Substitutions in a minibinder against a nuclease associated modular domain-containing protein

The target is a nuclease associated modular domain-containing protein.

Target sequence: MRVKIVKSPDRKKKFRAILEDGRTVDFGASGYSDYTKHKNPSRMRSYVLRHGGRVPKRTIAERDPERIHKMMLDVTSSDKEDWKKSGIDGAGFWSRWYLWGHPTFEGAKKIISKKFGLSFV

Starting binder sequence: NKEEMELLYELLKTAYQAEEVMYEMEEKGVSKESAKEFASLAKEFEKLKKEVMKLIEEAKEKDEEIEDILKFALKKFKKVKEKVEKLKEKQ

Backbone model:
């Protein structure tokens, strides 16, 4: 499936995902930071926890930033949101992976493509 | 010990959540009306982190259980989290 990311026309949201079938998803509350801005793995973990992520005990206790980043890539389940391919029409999916999956947008796109088979245009 | 690991998990989760609320407030800008209370809460949070770490280290050196320390700490961090969340709502 092909997807395009653009700036959201809703001023309260950062981005809009445009799915190949015409569905659109506005995501990322304007005025708040995200992992692509602060680049802080500990804060990314805090976001994931706040949004119901099922973080393992060893991962919540990890202190090394590089290890936190790598270990958190395996946190794909949430009690509050759908972060798997079935959730691609939800803001929670795109925030989790595009804004909070990697410290760069290009890295986030690579993660999404690898995990869910999506193609960015 | 399973009970201690469960308490530690909830303690860390609570502390991280409180810390993120404080980061969000700083990034949006703390109002002049809230600045003194925010600074006081931030200082209380850091002091609590140091105090809890010291108590845990001392208990481990004496081969003592830490369950009561973790319960005390969790109660304190929950109060700080509540105060910071209320302060954020006011501004």

All structures here, and every gain, loss or lack of change in affinity, are computed rather than measured.

Step 1 applies L12->F + Y16->W + K88->R to the starting binder, the first baseline, and predicted affinity is far lower. In the baseline's first helix, L12 rests against target I60 and A61, while Y16 hydrogen-bonds to target R45 and the backbone of I60. Binder K88, in the third helix, lies near the like-charged target R50. The variant has no reliably modelled binding position. Larger rings may fit poorly, and tryptophan lacks tyrosine's hydroxyl, but no single substitution can be blamed.

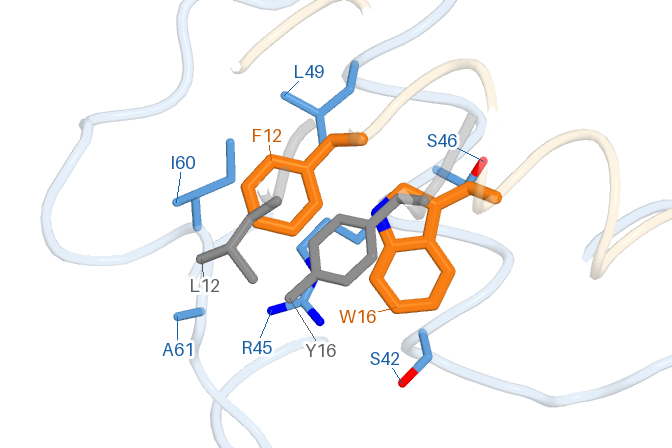
Binder Y16->W and L12->F near target R45, I60 and A61, with old side chains in gray, new ones in orange and target residues in blue. These views use one predicted model apiece and draw its polar contacts as dashes; the description keeps to bonds found in a majority of the models.

Step 2, L12->Y + E24->V + K88->M, underperforms in silico. Binder Y12 still meets target I60 and A61. V24 keeps contact with target Y32 but cannot form the glutamate's salt bridge to target R50, and M88 removes a like charge while only grazing Y32. The lost bridge is a plausible cost, although the three effects cannot be separated.

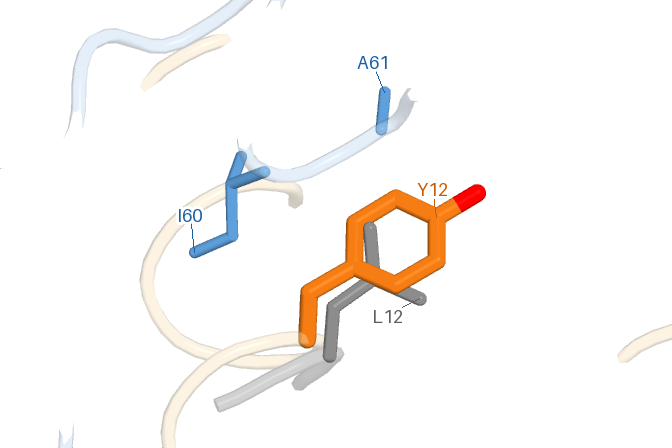
Binder L12->Y beside target I60 and A61.

In step 3, E27->D is expected to enhance affinity greatly. The shorter acid, on the binder's first helix, keeps the salt bridge to target R43, now lies against target Y32 and S33, and hydrogen-bonds to the S33 backbone. Further along, binder Y16 gives up its bond to the I60 backbone but reaches target S46 and L49, and binder Q17 bonds to the L49 backbone. Removing one methylene group seems to let the helix settle more closely while preserving the charge pair. This design becomes the baseline.

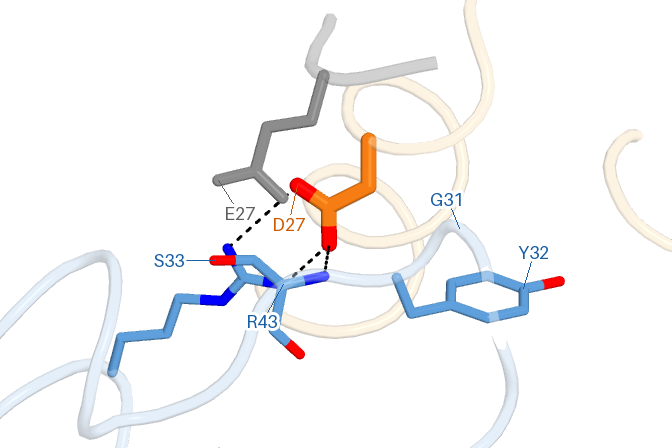
Binder E27->D with target Y32, S33 and R43.

With E20->L, step 4 is predicted to bind far worse. Binder E20, mid-helix, pairs with target R43 and lies against target S46, Y47 and R50. Leucine retains only S46 and R50. Binder Q17 also loses target L49, and Y16 leaves S46 and regains its bond to the I60 backbone. These shifts suggest that a bulky, branched side chain here disturbs the seating of the helix.

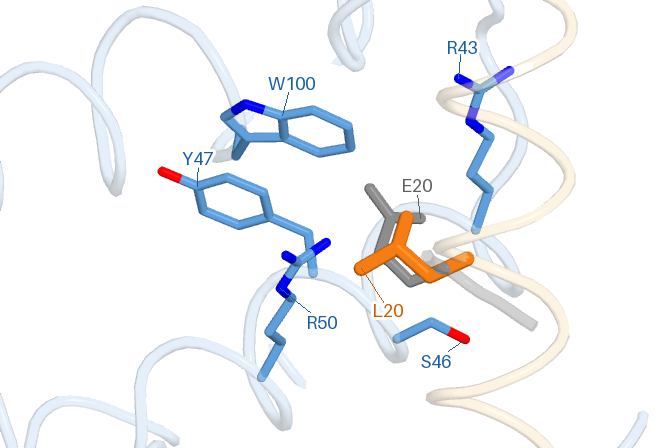
Binder E20->L among target R43, S46, Y47 and R50.

Step 5, E6->Q, gives a poorer predicted binder. Near the start of the first helix, E6 forms a salt bridge with target K57, which the neutral glutamine hardly reaches. Binder L12 also loses target A61. Because the two side chains are similar in size, the charge is probably what helps hold this end down.

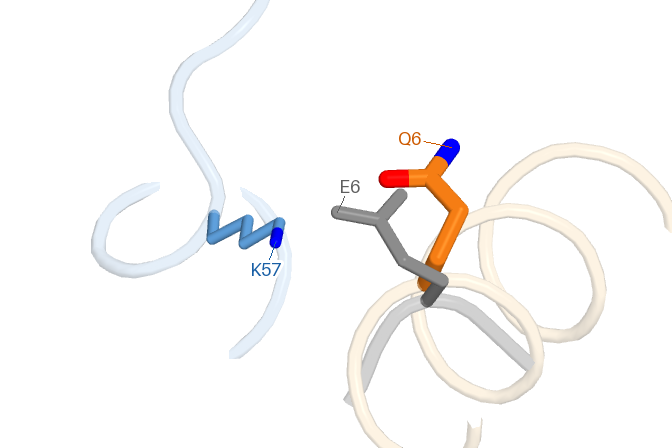
Binder E6->Q next to target K57.

L12->S, in step 6, is expected to reduce affinity sharply. The binder's leucine covers the nonpolar side chains of target I60 and A61, and with serine the model cannot place the binder dependably. A small polar residue presumably leaves this hydrophobic patch uncovered.

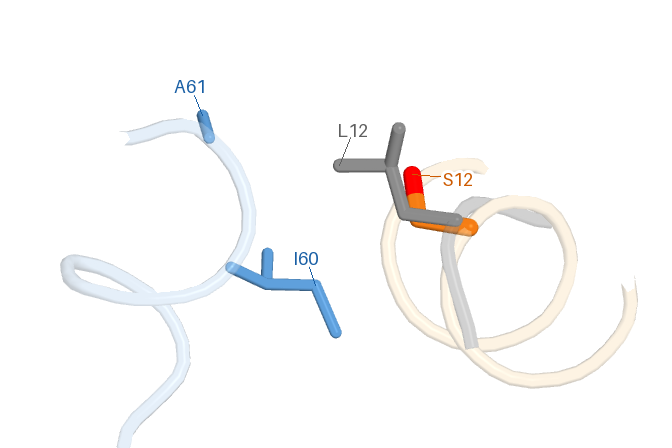
Binder L12->S facing target I60 and A61.

Step 7 tries Q17->Y, and predicted affinity is lower. Binder Q17 touches target L49 and R50 and hydrogen-bonds to the L49 backbone, whereas tyrosine keeps only R50. Binder Y16 loses target S46 and L49 and returns to its bond with the I60 backbone, and binder E20 loses S46. A rigid ring apparently cannot replace the slender amide that ties the two helices together.

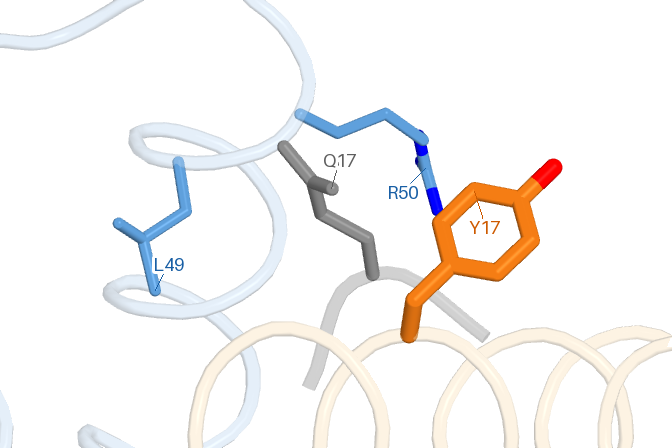
Binder Q17->Y beside target L49 and R50.

Step 8, E20->A, outperforms the baseline in silico. Alanine gives up the salt bridge to target R43 and the contact with Y47 but still meets S46 and R50. Around target R50, binder E24 gains close contact, while binder Q17 loses touch and binder E85 loses a salt bridge. Alanine and leucine both remove the charge at position 20, so their opposite outcomes point to size: a methyl group probably fits where leucine crowds the interface. A20 is carried forward with D27.

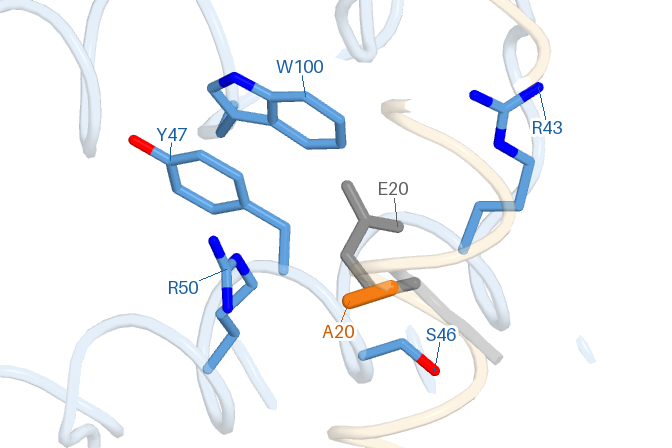
Binder E20->A among target R43, S46, Y47 and R50.

In step 9, Y23->T is predicted to bind much worse. The ring of binder Y23 lies against target R43, and the threonine variant yields no trustworthy model of the complex. An aromatic ring offers arginine a broad surface that a short side chain cannot supply. Threonine is also less suited to a helix, which may add to the loss.

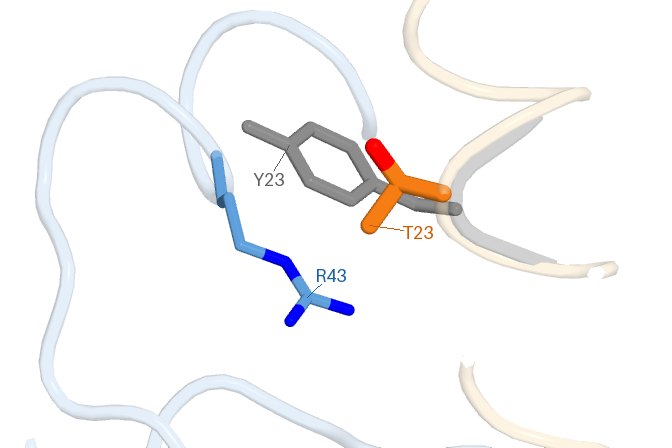
Binder Y23->T near target R43, with the variant laid onto the earlier design's pose.

Step 10, V21->I, leaves predicted affinity essentially unchanged. Both binder residues rest against target R50, and the extra carbon finds no new partner. The baseline keeps valine.

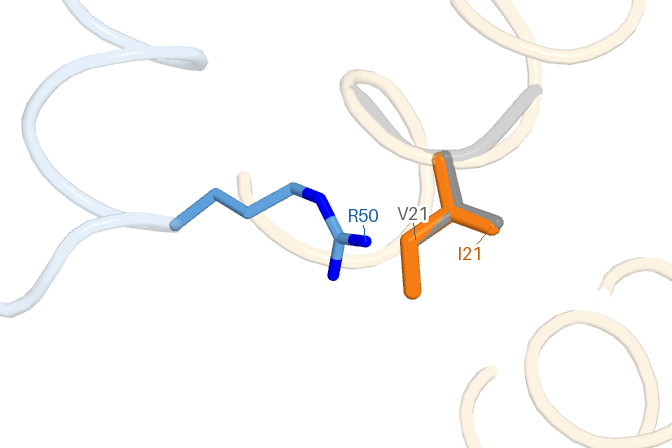
Binder V21->I against target R50.

Y9->Q, in step 11, makes a far poorer predicted binder. Binder Y9 hydrogen-bonds to the backbone of target V55 and lies along target K57 and I60. With glutamine, no convincing bound arrangement emerges. Although an amide can form hydrogen bonds, it probably lacks the reach and flat surface that let tyrosine do both jobs.

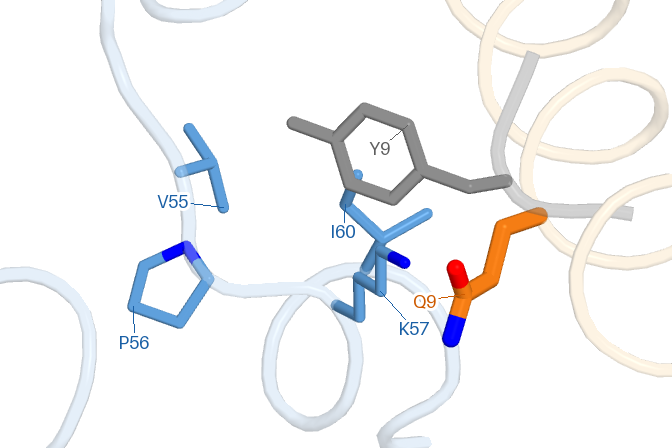
Binder Y9->Q near target V55, K57 and I60.

Step 12 combines V21->I + K28->I + M53->E and is expected to enhance affinity. Binder I21 keeps its contact with target R50. At the end of the first helix, binder K28 bonds to the backbone of target S30 and touches G31 and Y32, while I28 keeps only Y32. Position 53, in the binder's second helix, has no lasting contact with the target in either form. Since V21->I alone is neutral, the gain presumably involves the other substitutions or the combination. Isoleucine may suit the Y32 ring, but no variant isolates that effect. All three join the baseline.

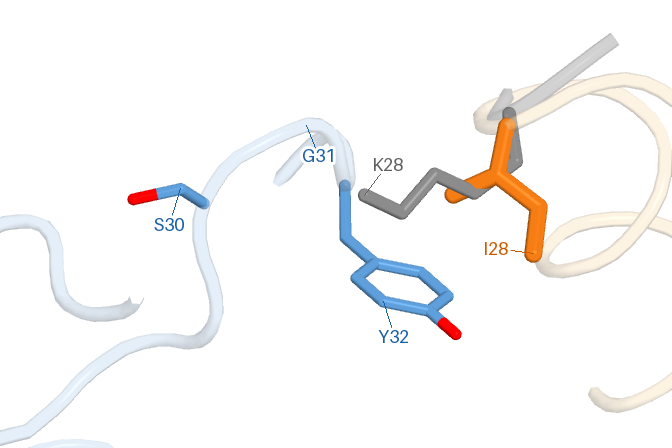
Binder K28->I near target S30, G31 and Y32.

In step 13, F77->L performs about as well as the baseline in silico. Neither residue, in the binder's third helix, engages the target steadily. Elsewhere, binder E37 and D68 form salt bridges with target R50 and R63 respectively, binder F72 meets R63, and binder K88 is no longer near R50. These changes bring no net predicted benefit, and F77 stays.

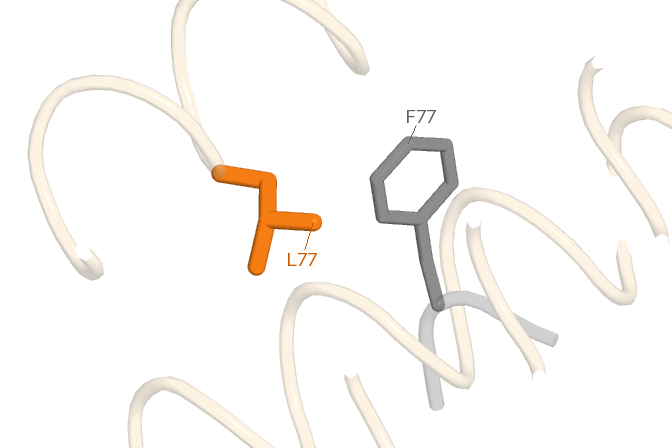
Binder F77->L, with the old binder laid onto the new pose and no target residue close enough to draw.

Step 14, Q17->P, is expected to reduce affinity severely. The baseline's glutamine touches target L49 and bonds to its backbone, while the proline variant cannot be positioned with any certainty. Proline can neither donate that hydrogen bond nor maintain the backbone bonding of a helix, so it likely distorts the middle of the binding surface.

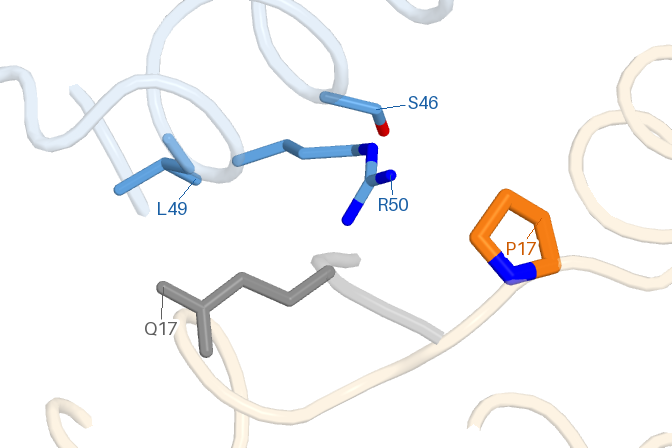
Binder Q17->P near target S46, L49 and R50, with the variant laid onto the earlier design's pose.

With L8->A in step 15, predicted affinity hardly moves. Position 8 is on the binder's first helix but makes no persistent target contact before or after. Binder K13, Y16 and I28 gain interactions with target L49, S46 and G31 respectively, and binder K88 leaves R50, all without a clear benefit. The baseline retains L8.

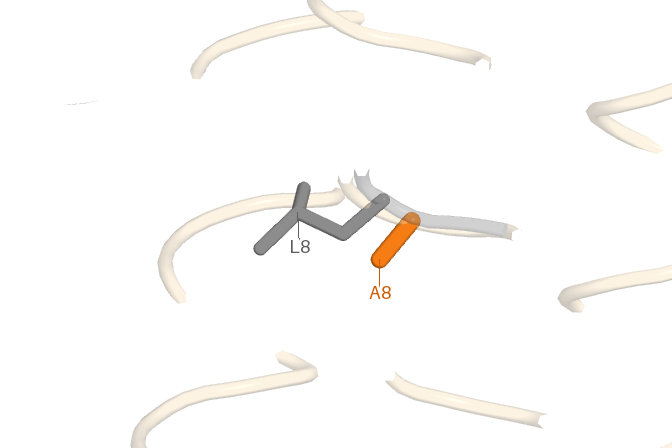
Binder L8->A, with no target residue close enough to draw.

Step 16, L12->I, is predicted to bind worse. Isoleucine keeps target I60 but loses A61. New contacts from binder K13, I28 and E37 to target L49, G31 and R50, and the departure of binder K88 from R50, do not compensate. Leucine and isoleucine have the same size and similar hydrophobicity, so shape seems to matter: branching next to the backbone may keep the side chain from spanning the patch.

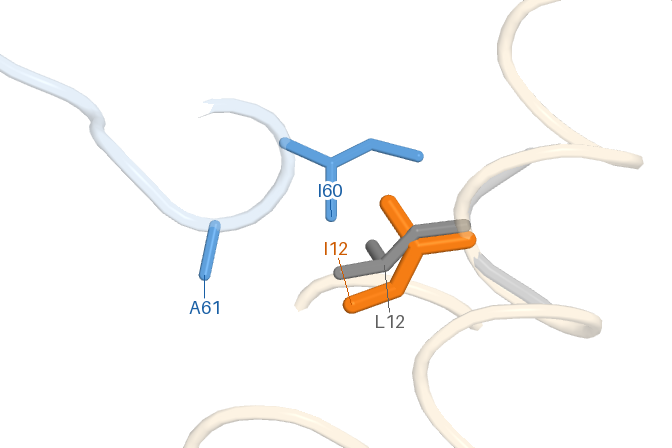
Binder L12->I beside target I60 and A61.

In step 17, V80->I has no appreciable effect on predicted affinity. Neither side chain makes sustained contact with the target from the binder's third helix, and this conservative substitution is not kept.

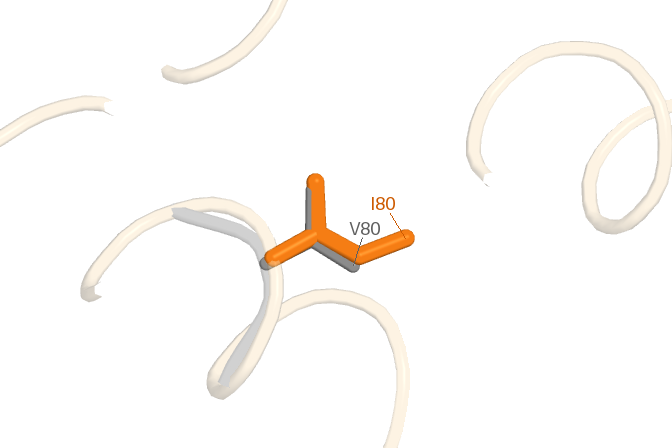
Binder V80->I, with no target residue near enough to show.

Step 18, M25->L, is likewise neutral in silico. Although it adjoins binder E24 in the first helix, position 25 has no regular partner on the target with either hydrophobic residue. The baseline is unchanged.

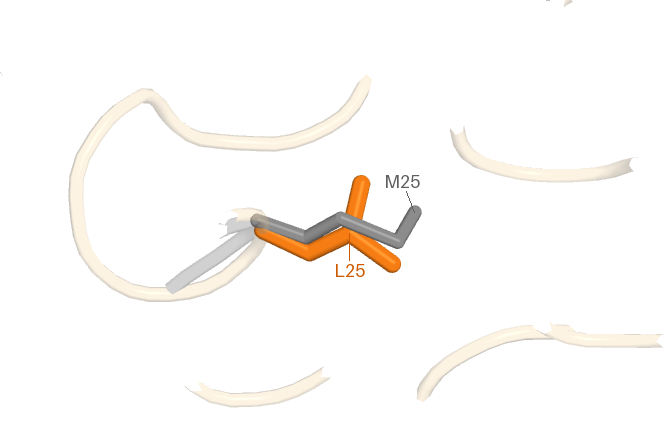
Binder M25->L, with no target residue within drawing range.

Step 19, D27->M, underperforms by a wide margin in silico. Methionine still touches target S33 but loses the hydrogen bond to its backbone, the contact with Y32 and the salt bridge to R43. A new hydrogen bond from binder K88 to target Y32 does not make up for this. Together with step 3, the result suggests that this site favors both a negative charge and a short side chain.

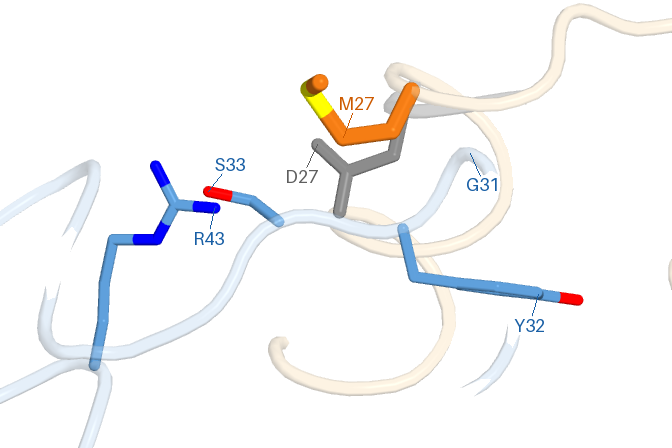
Binder D27->M with target Y32, S33 and R43.

The best design is the baseline set in step 12, carrying E20->A + V21->I + E27->D + K28->I + M53->E. It is predicted to bind far better than the starting binder, and its interface is modelled with confidence.

Final binder sequence: NKEEMELLYELLKTAYQAEAIMYEMEDIGVSKESAKEFASLAKEFEKLKKEVEKLIEEAKEKDEEIEDILKFALKKFKKVKEKVEKLKEKQ

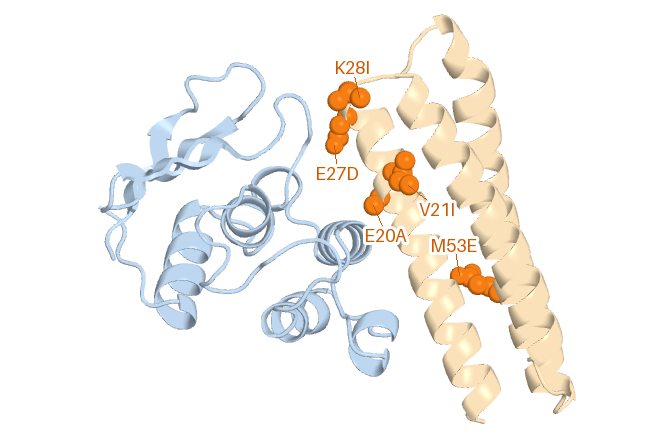
The final complex, with the target in pale blue, the binder in pale orange and side chains that differ from the start as orange spheres.

For this target, the predictions favor an interface carried by the binder's first helix. At one end, they favor an acid at position 6 for target K57, tyrosine at 9 for the V55 backbone, K57 and I60, and leucine at 12 to span I60 and A61. In the middle, they favor glutamine at 17 for the L49 backbone and a small residue, alanine, at 20 against S46 and R50. Valine and isoleucine serve about equally at 21. At the other end, they favor tyrosine at 23 against target R43 and aspartate at 27, which reaches both R43 and the S33 backbone.

The best design also uses binder Y16 against target R45, S46, L49 and I60, E24 against Y32 and R50, and I28 against Y32. These positions were changed only alongside others, so their individual requirements are less certain. Binder E19, which hydrogen-bonds to target S46, was never varied.

The predictions disfavor removing the charge at binder positions 6 or 27, replacing the rings at 9 or 23 with smaller polar groups, shrinking or reshaping L12, and placing tyrosine or proline at 17 or leucine at 20. The substitutions tried at the non-contacting positions 8, 25, 77 and 80 make little predicted difference.